The binder covers a mostly helical, acidic face of the PTS mannose transporter subunit IIA from Sneathia, along with the tail at the end of the target chain. Glutamates and aspartates lie among leucines and isoleucines on this surface, and the tail ends in a phenylalanine. All structures and binding effects described here are computed, not measured.

Target sequence: MDKQFIVITHGKFAEGIKNSLEMLIGKQENLIAVSCYVDEKFNLEKTVKNIIEEYKDKKIVFCTDIFGGSVNNYLSSLVNDVDKFLVTGINLSLLIELVSDQENDNCNELLELSVIEARNQLKQCKKILLEESEEDF

Starting binder: GRRLIRYRRLRTERTRKGNKDIIIRINANEFDDGSVRYSASIFARSDDDDEWELVASLEADRSSLSEEGEEAALAAAKAVVARLR

This is the structural model for those sequences.
């Protein structure tokens, strides 16, 4: 079953991160960005229901900005182990991992491995006083 | 400094070592001067565990993207897997 990625965030963060991803790995036809609360007419429930209906024949992977925010809380009520999956704390590394490994039909595994790798890429960068390489090839 | 212009997932390989499932991922970051940073991530999951663990990460800079660089990254990752307990 094909996958549909939905990056859904407060404000235009989703648009920015989609743009950055596509600069690095090319256009993704199955990736859409949703900017929540950018005007008074925004309705989260209606927006999500429309997405679910449009992509009902796909596995939907929702990617949100902040754990415990209103977007994430609403989507948490909709997830299952079949066709609606959710990850939060989206950053560029995480989105790249999700999209680059999307041929993995086990979505729970896809999300788990992607989160692990993205967390590994999240680092405080300190001054390098000596040349470092833990494992070279 | 050089500018990152492309990311590639080059290879994902699944294998076993002892009682563990192993996933090796090979990636390349390409820069505007033609240079490449290869990386490998090695994940393991024991048969008696339901969670994956990142057990090693490797990287090396090369002057260009090549099959030789990709194969060297894979060989290095496999050498790490061979040393796992």
């Amino acid at each position: 079953m094909d996958k549909q990625f939905i990056v859904i965030t407060h404000g235009k963060f989703a648009e920015g991160i989609k743009n950055s991803l596509e600069m690095l790995i090319g256009k993704q036809e199955n990736l859409i960005a949703v900017s929540c609360y950018v005007d008074e007419k925004f309705n989260l429930e209606k927006t999500v229901k429309n997405i679910i209906e449009e992509y009902k024949d796909k596995k939907i992977v929702f990617c949100t900005d902040i754990f415990g925010g209103s977007v994430n809380n609403y989507l948490s009520s909709l997830v299952n182990d079949v066709d609606k999956f959710l990850v939060t704390g989206i950053n560029l590394s995480l989105l790249i991992e999700l999209v680059s490994d999307q041929e993995n039909d086990n979505c729970n595994e896809l999300l788990e491995l992607s989160v692990i790798e993205a967390r590994n890429q999240l680092k405080q960068c300190k001054k390098i006083l000596l040349e470092e390489s833990e494992e070279d090839f | 400094g050089r500018r990152l212009i492309r990311y590639r997932r080059l290879r994902t390989e699944r294998t076993r070592k002892g009682n563990k499932d192993i996933i090796i991922r090979i990636n390349a970051n390409e820069f505007d001067d033609g240079s490449v940073r290869y990386s490998a991530s090695i994940f393991a999951r024991s048969d008696d565990d339901d969670e994956w663990e990142l057990v090693a990460s490797l990287e090396a800079d090369r002057s260009s993207l090549s099959e030789e660089g990709e194969e060297a990254a894979l060989a290095a990752a496999k050498a790490v897997v061979a040393r796992l307990r």

The binder is an 85-residue minibinder that faces the target with four strands, their loops and a helix. Each variant is compared with the baseline, the best design up to that point. Edits are always to the binder, and the residues they touch belong to the target.

The first variant changes arginine 14 to serine and isoleucine 23 to valine. Arg14, on strand 1, forms a salt bridge with the target's Glu109, while Ile23, on strand 2, grazes Glu109 and Leu113. The predicted verdict is reduced binding. Val23 packs on Leu113 and the binder's Thr12 gains a hydrogen bond to Asp101, but Ser14 makes no lasting contact. The lost charge pair may outweigh these gains.

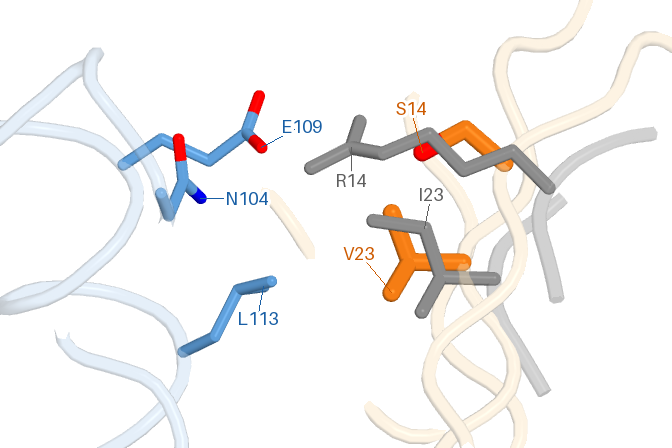
Isoleucine 23 to valine and arginine 14 to serine near Asn104, Glu109 and Leu113, with old side chains gray, new ones orange and target residues blue. Only one of the repeated predictions is pictured each time, with dashes for its possible hydrogen bonds; the description keeps to bonds found in a majority of the models.

On strand 4, leucine 54 to isoleucine comes with glutamate 59 to lysine. Leu54 rests against Asn120, and Glu59 only brushes the target's tail. Swapped into the baseline, the pair is not predicted to alter binding appreciably. Ile54 adds packing on Ile116 and Glu117, and Lys59 forms a salt bridge with Asp136 and backbone hydrogen bonds with the tail. The binder's Arg25 and Tyr38 lose packing, which may cancel the benefit.

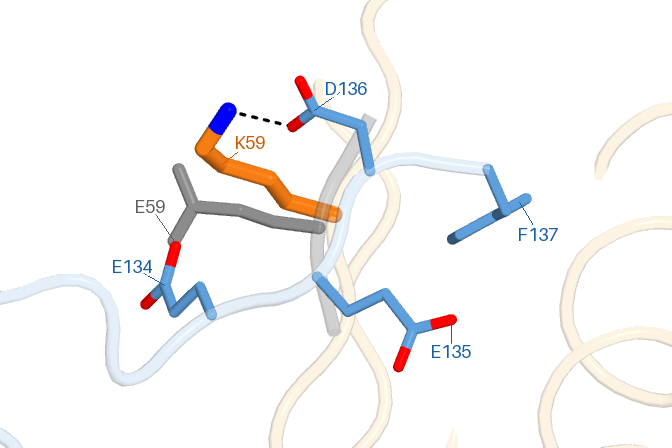
Glutamate 59 to lysine beside the target's Glu134, Glu135, Asp136 and Phe137.

Arginine 14 to glutamate replaces the partner of Glu109, and alanine 76 to glycine alters a helix residue that packs on the target's Phe137. Affinity is estimated to be lower than the baseline's. Glu14 finds no partner on this acidic surface, and Gly76 hardly reaches Phe137. Glycine also tends to weaken helices, so either edit could be responsible.

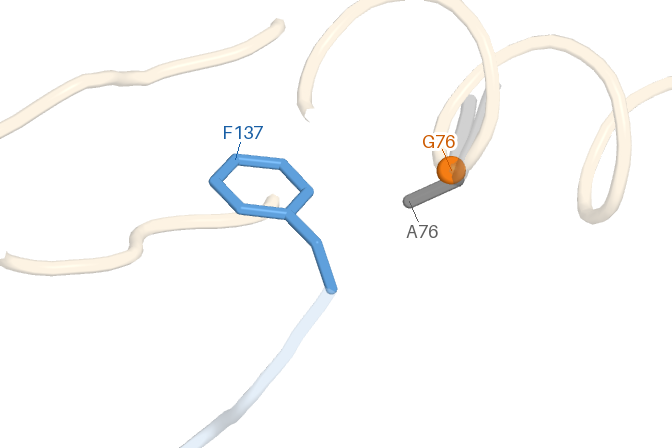
Alanine 76 to glycine beside the target's Phe137.

The next edits are phenylalanine 43 to tyrosine and leucine 58 to alanine. Phe43, on strand 3, covers Leu113 and Ile116, and Leu58, on strand 4, lies against Glu135 and Phe137. The computed verdict is weaker binding. Tyr43 keeps its packing and adds a hydrogen bond to Glu117, but Ala58 is too short to reach Phe137. Losing that hydrophobic contact is the likelier cost.

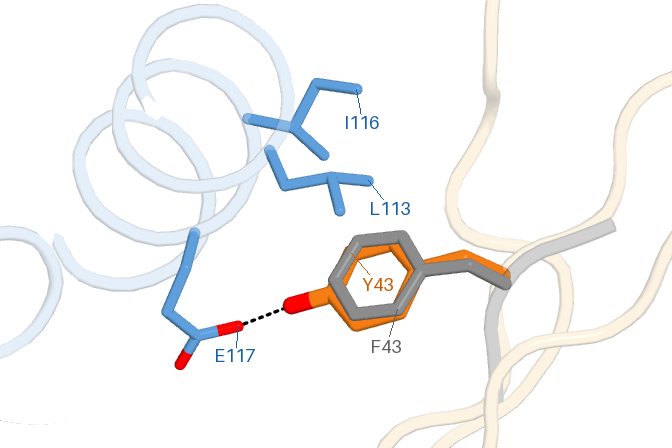
Phenylalanine 43 to tyrosine with the target's Leu113, Ile116 and Glu117.

Tryptophan 52 to isoleucine is paired with valine 80 to alanine. From a loop, Trp52 spreads over Glu109, Glu112 and Leu113 and hydrogen bonds to both glutamates; Val80, in the helix, skims Glu135. These edits are predicted to impair binding. Ile52 packs on Glu112, Leu113 and Ile116 without the hydrogen bonds, and Ala80 loses touch. Although the binder's Arg45 now pairs with Glu109, the broad indole ring and its polar NH seem hard to replace.

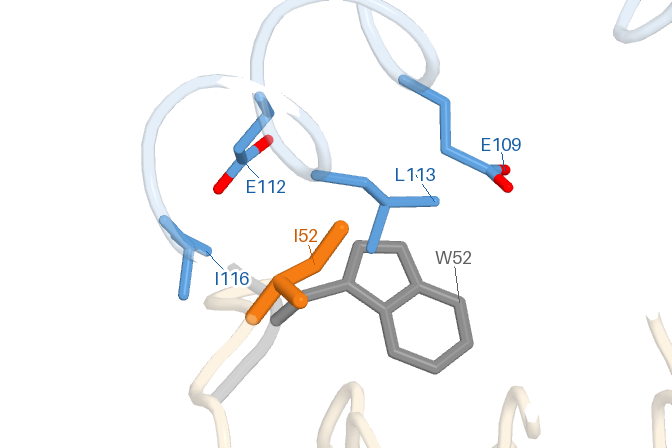
Tryptophan 52 to isoleucine among the target's Glu109, Glu112, Leu113 and Ile116.

Serine 41 to tyrosine and alanine 60 to phenylalanine put rings in place of small side chains. Ser41, on strand 3, hydrogen bonds to Glu117, and Ala60, on strand 4, touches Phe137. Estimated affinity falls below the baseline's. Tyr41 packs on Glu117 and bonds to Gln121, but Phe60 makes no stable contact, and the binder's Tyr38, Leu58 and Ala73 all lose Phe137. The added bulk at 60 probably displaces the target's ring.

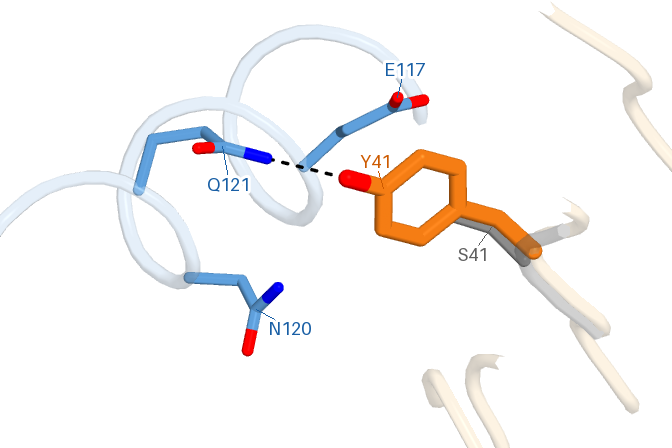
Serine 41 to tyrosine near the target's Glu117, Asn120 and Gln121.

Another variant takes aspartate 50 to asparagine, in a loop that grazes Glu112, and leucine 58 to phenylalanine, against Glu135 and Phe137. The predicted verdict is essentially unchanged binding. Asn50 stays peripheral and Phe58 keeps the leucine's partners, suggesting that either hydrophobic side chain can serve at 58.

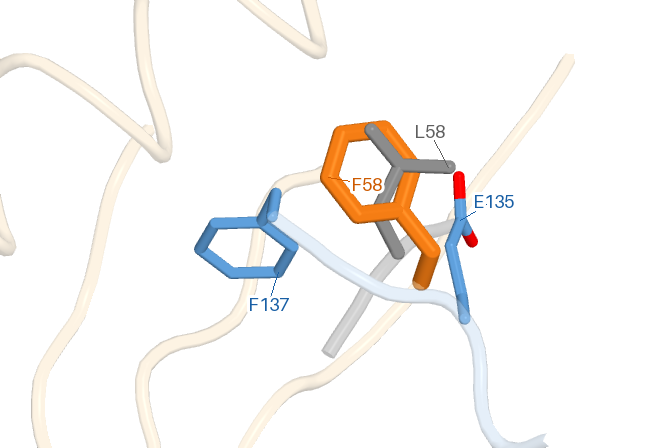
Leucine 58 to phenylalanine beside the target's Glu135 and Phe137.

Arginine 25 to alanine is tested with alanine 72 to proline. Arg25, on strand 2, forms salt bridges with Glu97 and Asp101 and packs on Leu113, while Ala72, in the helix, is just within reach of Phe137. In the model, the pair impairs binding. Pro72 packs on Phe137, but Ala25 loses all the arginine's contacts. Leaving these acids without that positive charge is a plausible cause, though proline may also strain the helix.

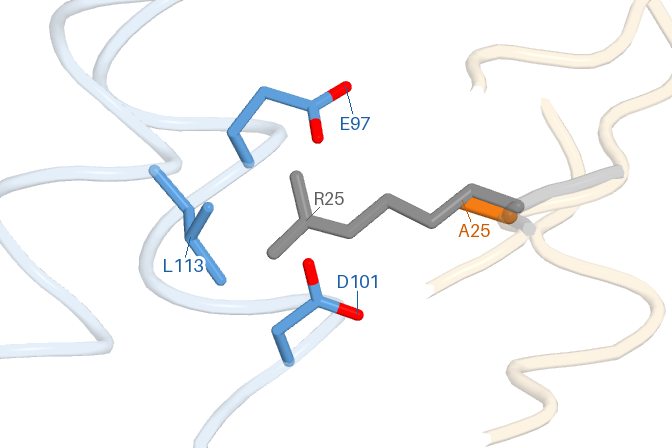
Arginine 25 to alanine near the target's Glu97, Asp101 and Leu113.

Arginine 14 to methionine and alanine 60 to leucine alter the residues that meet Glu109 and Phe137, respectively. Affinity is estimated to be lower than the baseline's. Met14 holds no contact, Leu60 only grazes Phe137, and the binder's Tyr38 and Ala73 lose that ring again. This fits crowding at 60, although the missing salt bridge may contribute.

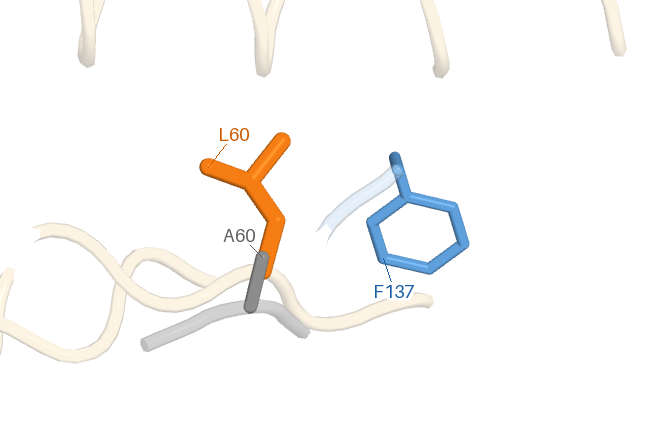
Alanine 60 to leucine beside the target's Phe137.

Next come arginine 14 to aspartate, at the contact with Glu109, and serine 41 to arginine, at the hydrogen bond to Glu117. The computed verdict is about the same binding. Asp14 has no partner, but Arg41 packs on Glu117 and forms a salt bridge with it, and the binder's Glu59 gains backbone bonds to Asp136. These gains may compensate for the loss at 14.

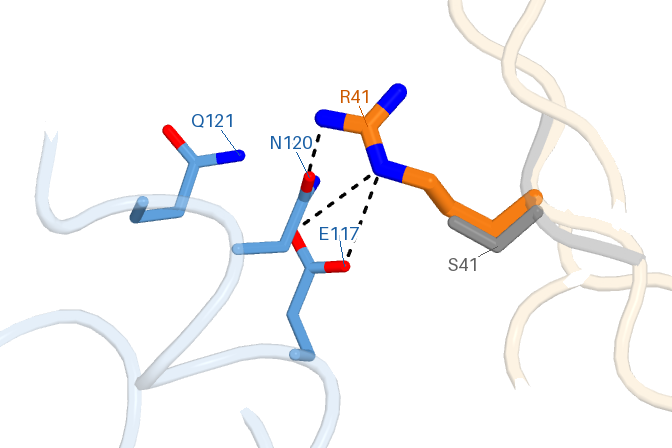
Serine 41 to arginine near the target's Glu117, Asn120 and Gln121.

Glutamate 51 to arginine changes a loop residue that brushes Glu112, and serine 57 to alanine changes a strand 4 residue hydrogen bonded to Asn120. Together they leave predicted binding much as it was. Arg51 forms no salt bridge, and Ala57 scarcely meets Asn120. The serine's hydrogen bond appears dispensable, perhaps because water can replace it.

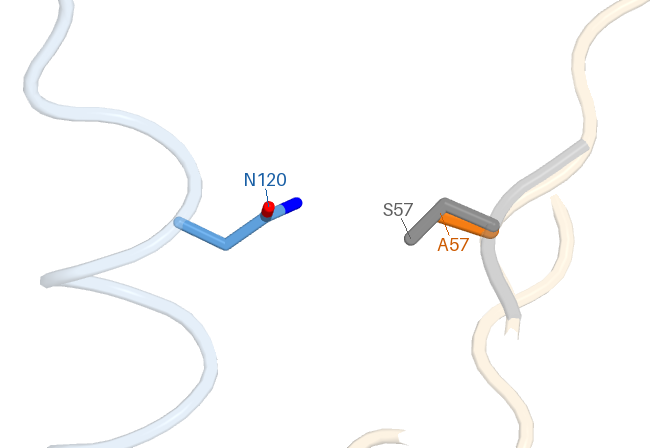
Serine 57 to alanine beside the target's Asn120.

Leucine 54 to glutamine and arginine 62 to tryptophan both fall on strand 4, where Leu54 packs on Asn120 and Arg62 lightly touches Phe137. The variant's estimated affinity is below the baseline's. Gln54 hydrogen bonds to Asn120, and Trp62 to the backbone of Phe137. Since isoleucine is tolerated at 54, nonpolar packing may be worth more there, but removing a positive charge near the acidic tail could also matter.

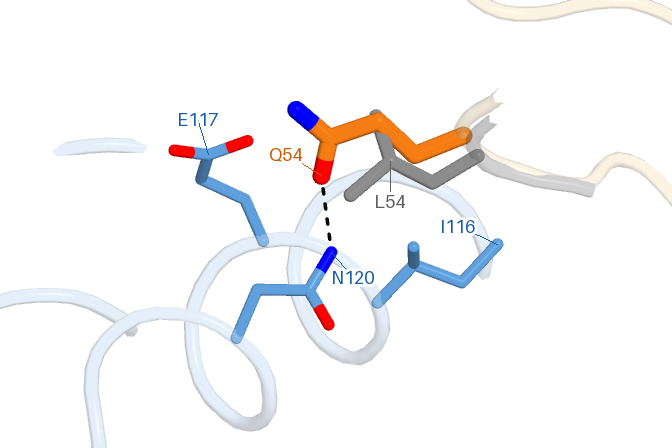
Leucine 54 to glutamine near the target's Ile116, Glu117 and Asn120.

Serine 39 to arginine is combined with glutamate 51 to serine. Ser39, on strand 3, has no regular contact with the target, and Glu51 grazes Glu112. The predicted verdict is improved binding, and this variant becomes the baseline. Arg39 reaches Glu97 and Glu117 with salt bridges and hydrogen bonds to Gln121, while Ser51 stays marginal. At the tail, the binder's Glu59 bonds to Asp136 through the backbone and its Arg62 pairs with Glu135. A long cation between acids is an appealing explanation, though neither edit is tested alone.

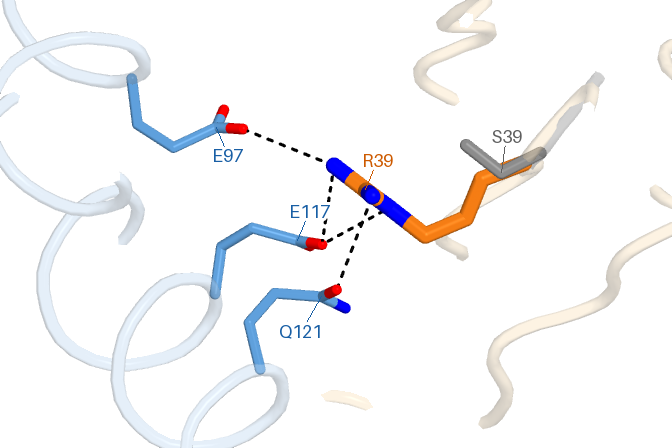
Serine 39 to arginine among the target's Glu97, Glu117 and Gln121.

On this baseline, phenylalanine 43 to leucine alters the cover over Leu113 and Ile116, and aspartate 61 to histidine alters a strand 4 residue at the fringe of Glu135. The edits are not expected to shift binding much. Leu43 keeps both hydrophobic partners, so an aromatic ring seems optional. His61 gains a backbone hydrogen bond with Glu135, while the binder's Tyr7 loses its bond to Glu97.

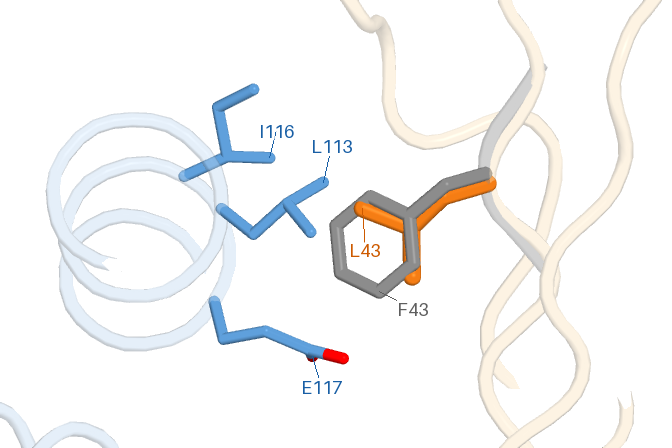
Phenylalanine 43 to leucine with the target's Leu113, Ile116 and Glu117.

Arginine 25 to isoleucine accompanies leucine 58 to tyrosine. Arg25 pairs with Glu97 and Asp101, and Leu58 now packs on Asp136 and Phe137. Affinity is estimated to be lower than the baseline's. Ile25 makes no lasting contact, Tyr58 hardly meets Phe137, and the binder's Glu59 loses its backbone bonds to Asp136. Both the missing charge and the loosened tail probably count.

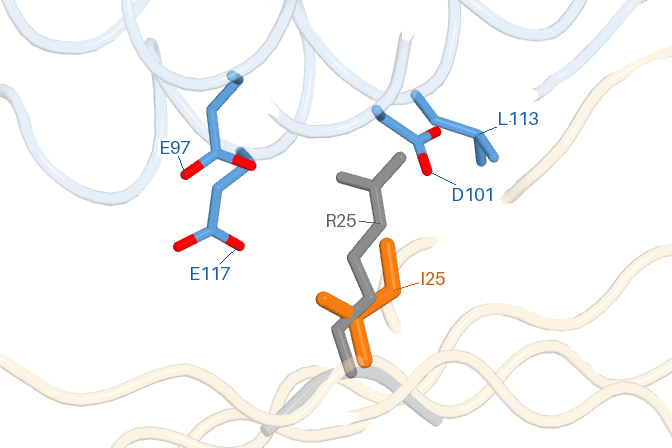
Arginine 25 to isoleucine near the target's Glu97, Asp101, Leu113 and Glu117.

The following variant has arginine 14 to tryptophan and glutamate 59 to aspartate. Arg14 pairs with Glu109, and Glu59 holds Asp136 through the backbone. The computed verdict is reduced binding. Trp14 finds no partner, and Asp59 keeps the backbone bonds but brings its negative charge close to Asp136. The binder's Arg39 also loses Glu97, so poorer charge matching is a likely cause.

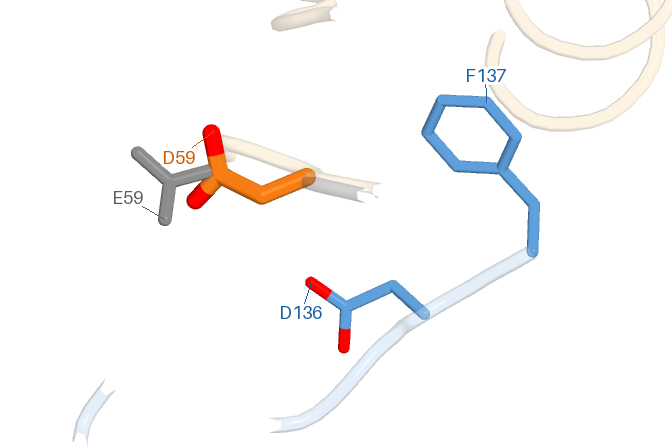
Glutamate 59 to aspartate beside the target's Asp136 and Phe137.

Arginine 25 to lysine is paired with isoleucine 42 to valine. Arg25 bridges Glu97 and Asp101, while Ile42, on strand 3, has no steady contact with the target. Swapped into the baseline, the pair is predicted to boost binding, and both edits are carried forward. Lys25 keeps the salt bridges, Val42 stays clear of the target, and the binder's Ser57 hydrogen bonds to Asn120. Lysine appears to supply the needed charge, but the contacts do not clearly explain the gain.

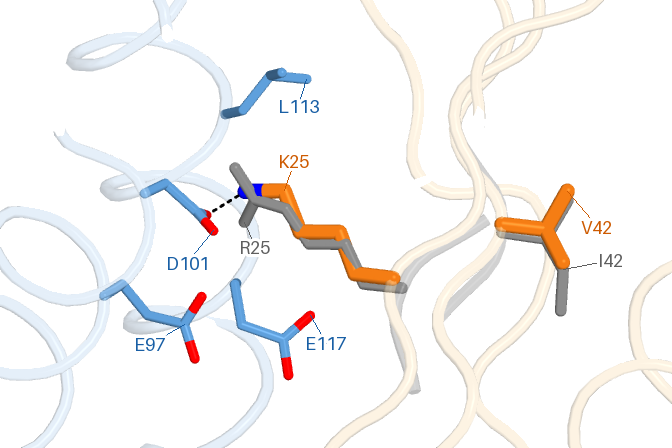
Arginine 25 to lysine and isoleucine 42 to valine, with the target's Glu97, Asp101, Leu113 and Glu117.

Aspartate 21 to serine and isoleucine 22 to valine change strand 2 residues with no regular target contact. Estimated affinity is close to that of the new baseline. Neither replacement engages the target, which probably accounts for the tolerance.

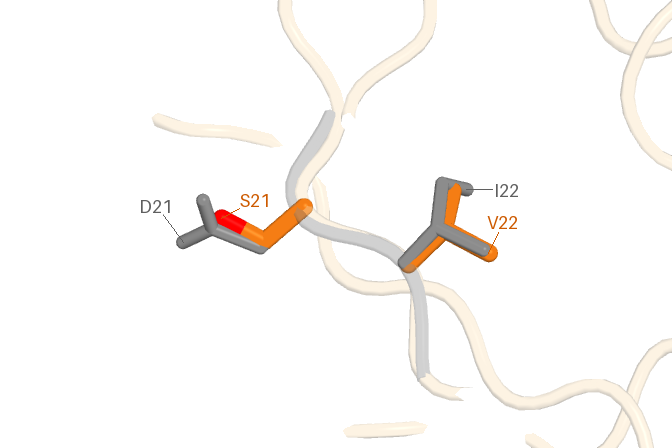
Aspartate 21 to serine and isoleucine 22 to valine, with no target residue near enough to draw.

Arginine 39 to histidine comes with glutamate 59 to glutamine. Arg39 engages Glu97, Glu117 and Gln121, and Glu59 bonds to Asp136 through the backbone. The predicted verdict is little change in binding. His39 loses all the arginine's contacts, while Gln59 keeps the backbone bonds. Removing a negative charge near the tail may offset the loss, or Arg39 may matter less than its contacts suggest.

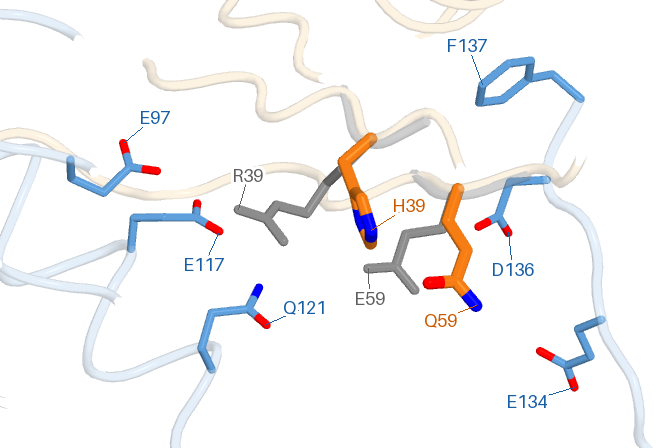
Glutamate 59 to glutamine and arginine 39 to histidine, with the target's Glu97, Glu117, Gln121, Glu134, Asp136 and Phe137.

The best design carries serine 39 to arginine, glutamate 51 to serine, arginine 25 to lysine and isoleucine 42 to valine. It is predicted to bind far better than the starting binder, and its interface is modelled with confidence.

Final binder: GRRLIRYRRLRTERTRKGNKDIIIKINANEFDDGSVRYRASVFARSDDDDSWELVASLEADRSSLSEEGEEAALAAAKAVVARLR

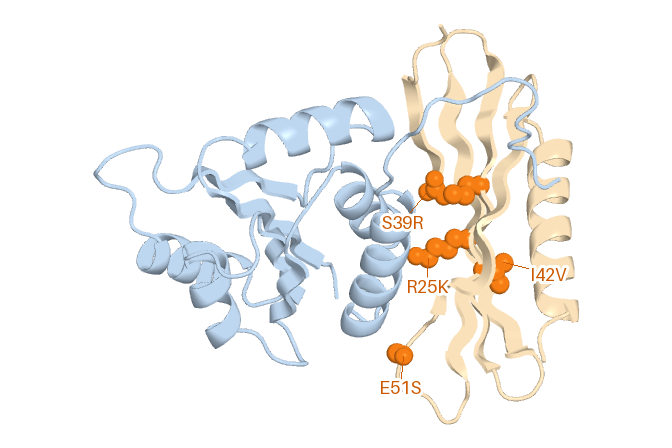
The final complex, with the target pale blue, the binder pale orange and side chains that differ from the start as orange spheres.

The predictions favor positive side chains that reach the target's acids: lysine or arginine at binder position 25 for Glu97 and Asp101, and arginine at 14 for Glu109. Arginine at 39 or 41 can engage Glu117, though its benefit is less certain. The binder's Leu4, Tyr7 and Arg9 also carry contacts, to Leu24, Ile96 and Glu97 among others, but are never varied.

Over the target's Leu113 and Ile116, the favored residues are phenylalanine or leucine at 43, tryptophan at 52, and leucine or isoleucine at 54. Its Phe137 appears best held by leucine or phenylalanine at 58, with alanines at 60 and 76. Because every edit is tested in a pair, these preferences remain inferences. They argue against removing the charge at 25, giving up Arg14 without compensation, crowding position 60, shrinking 52 or 58, and placing aspartate at 59 beside the acidic tail.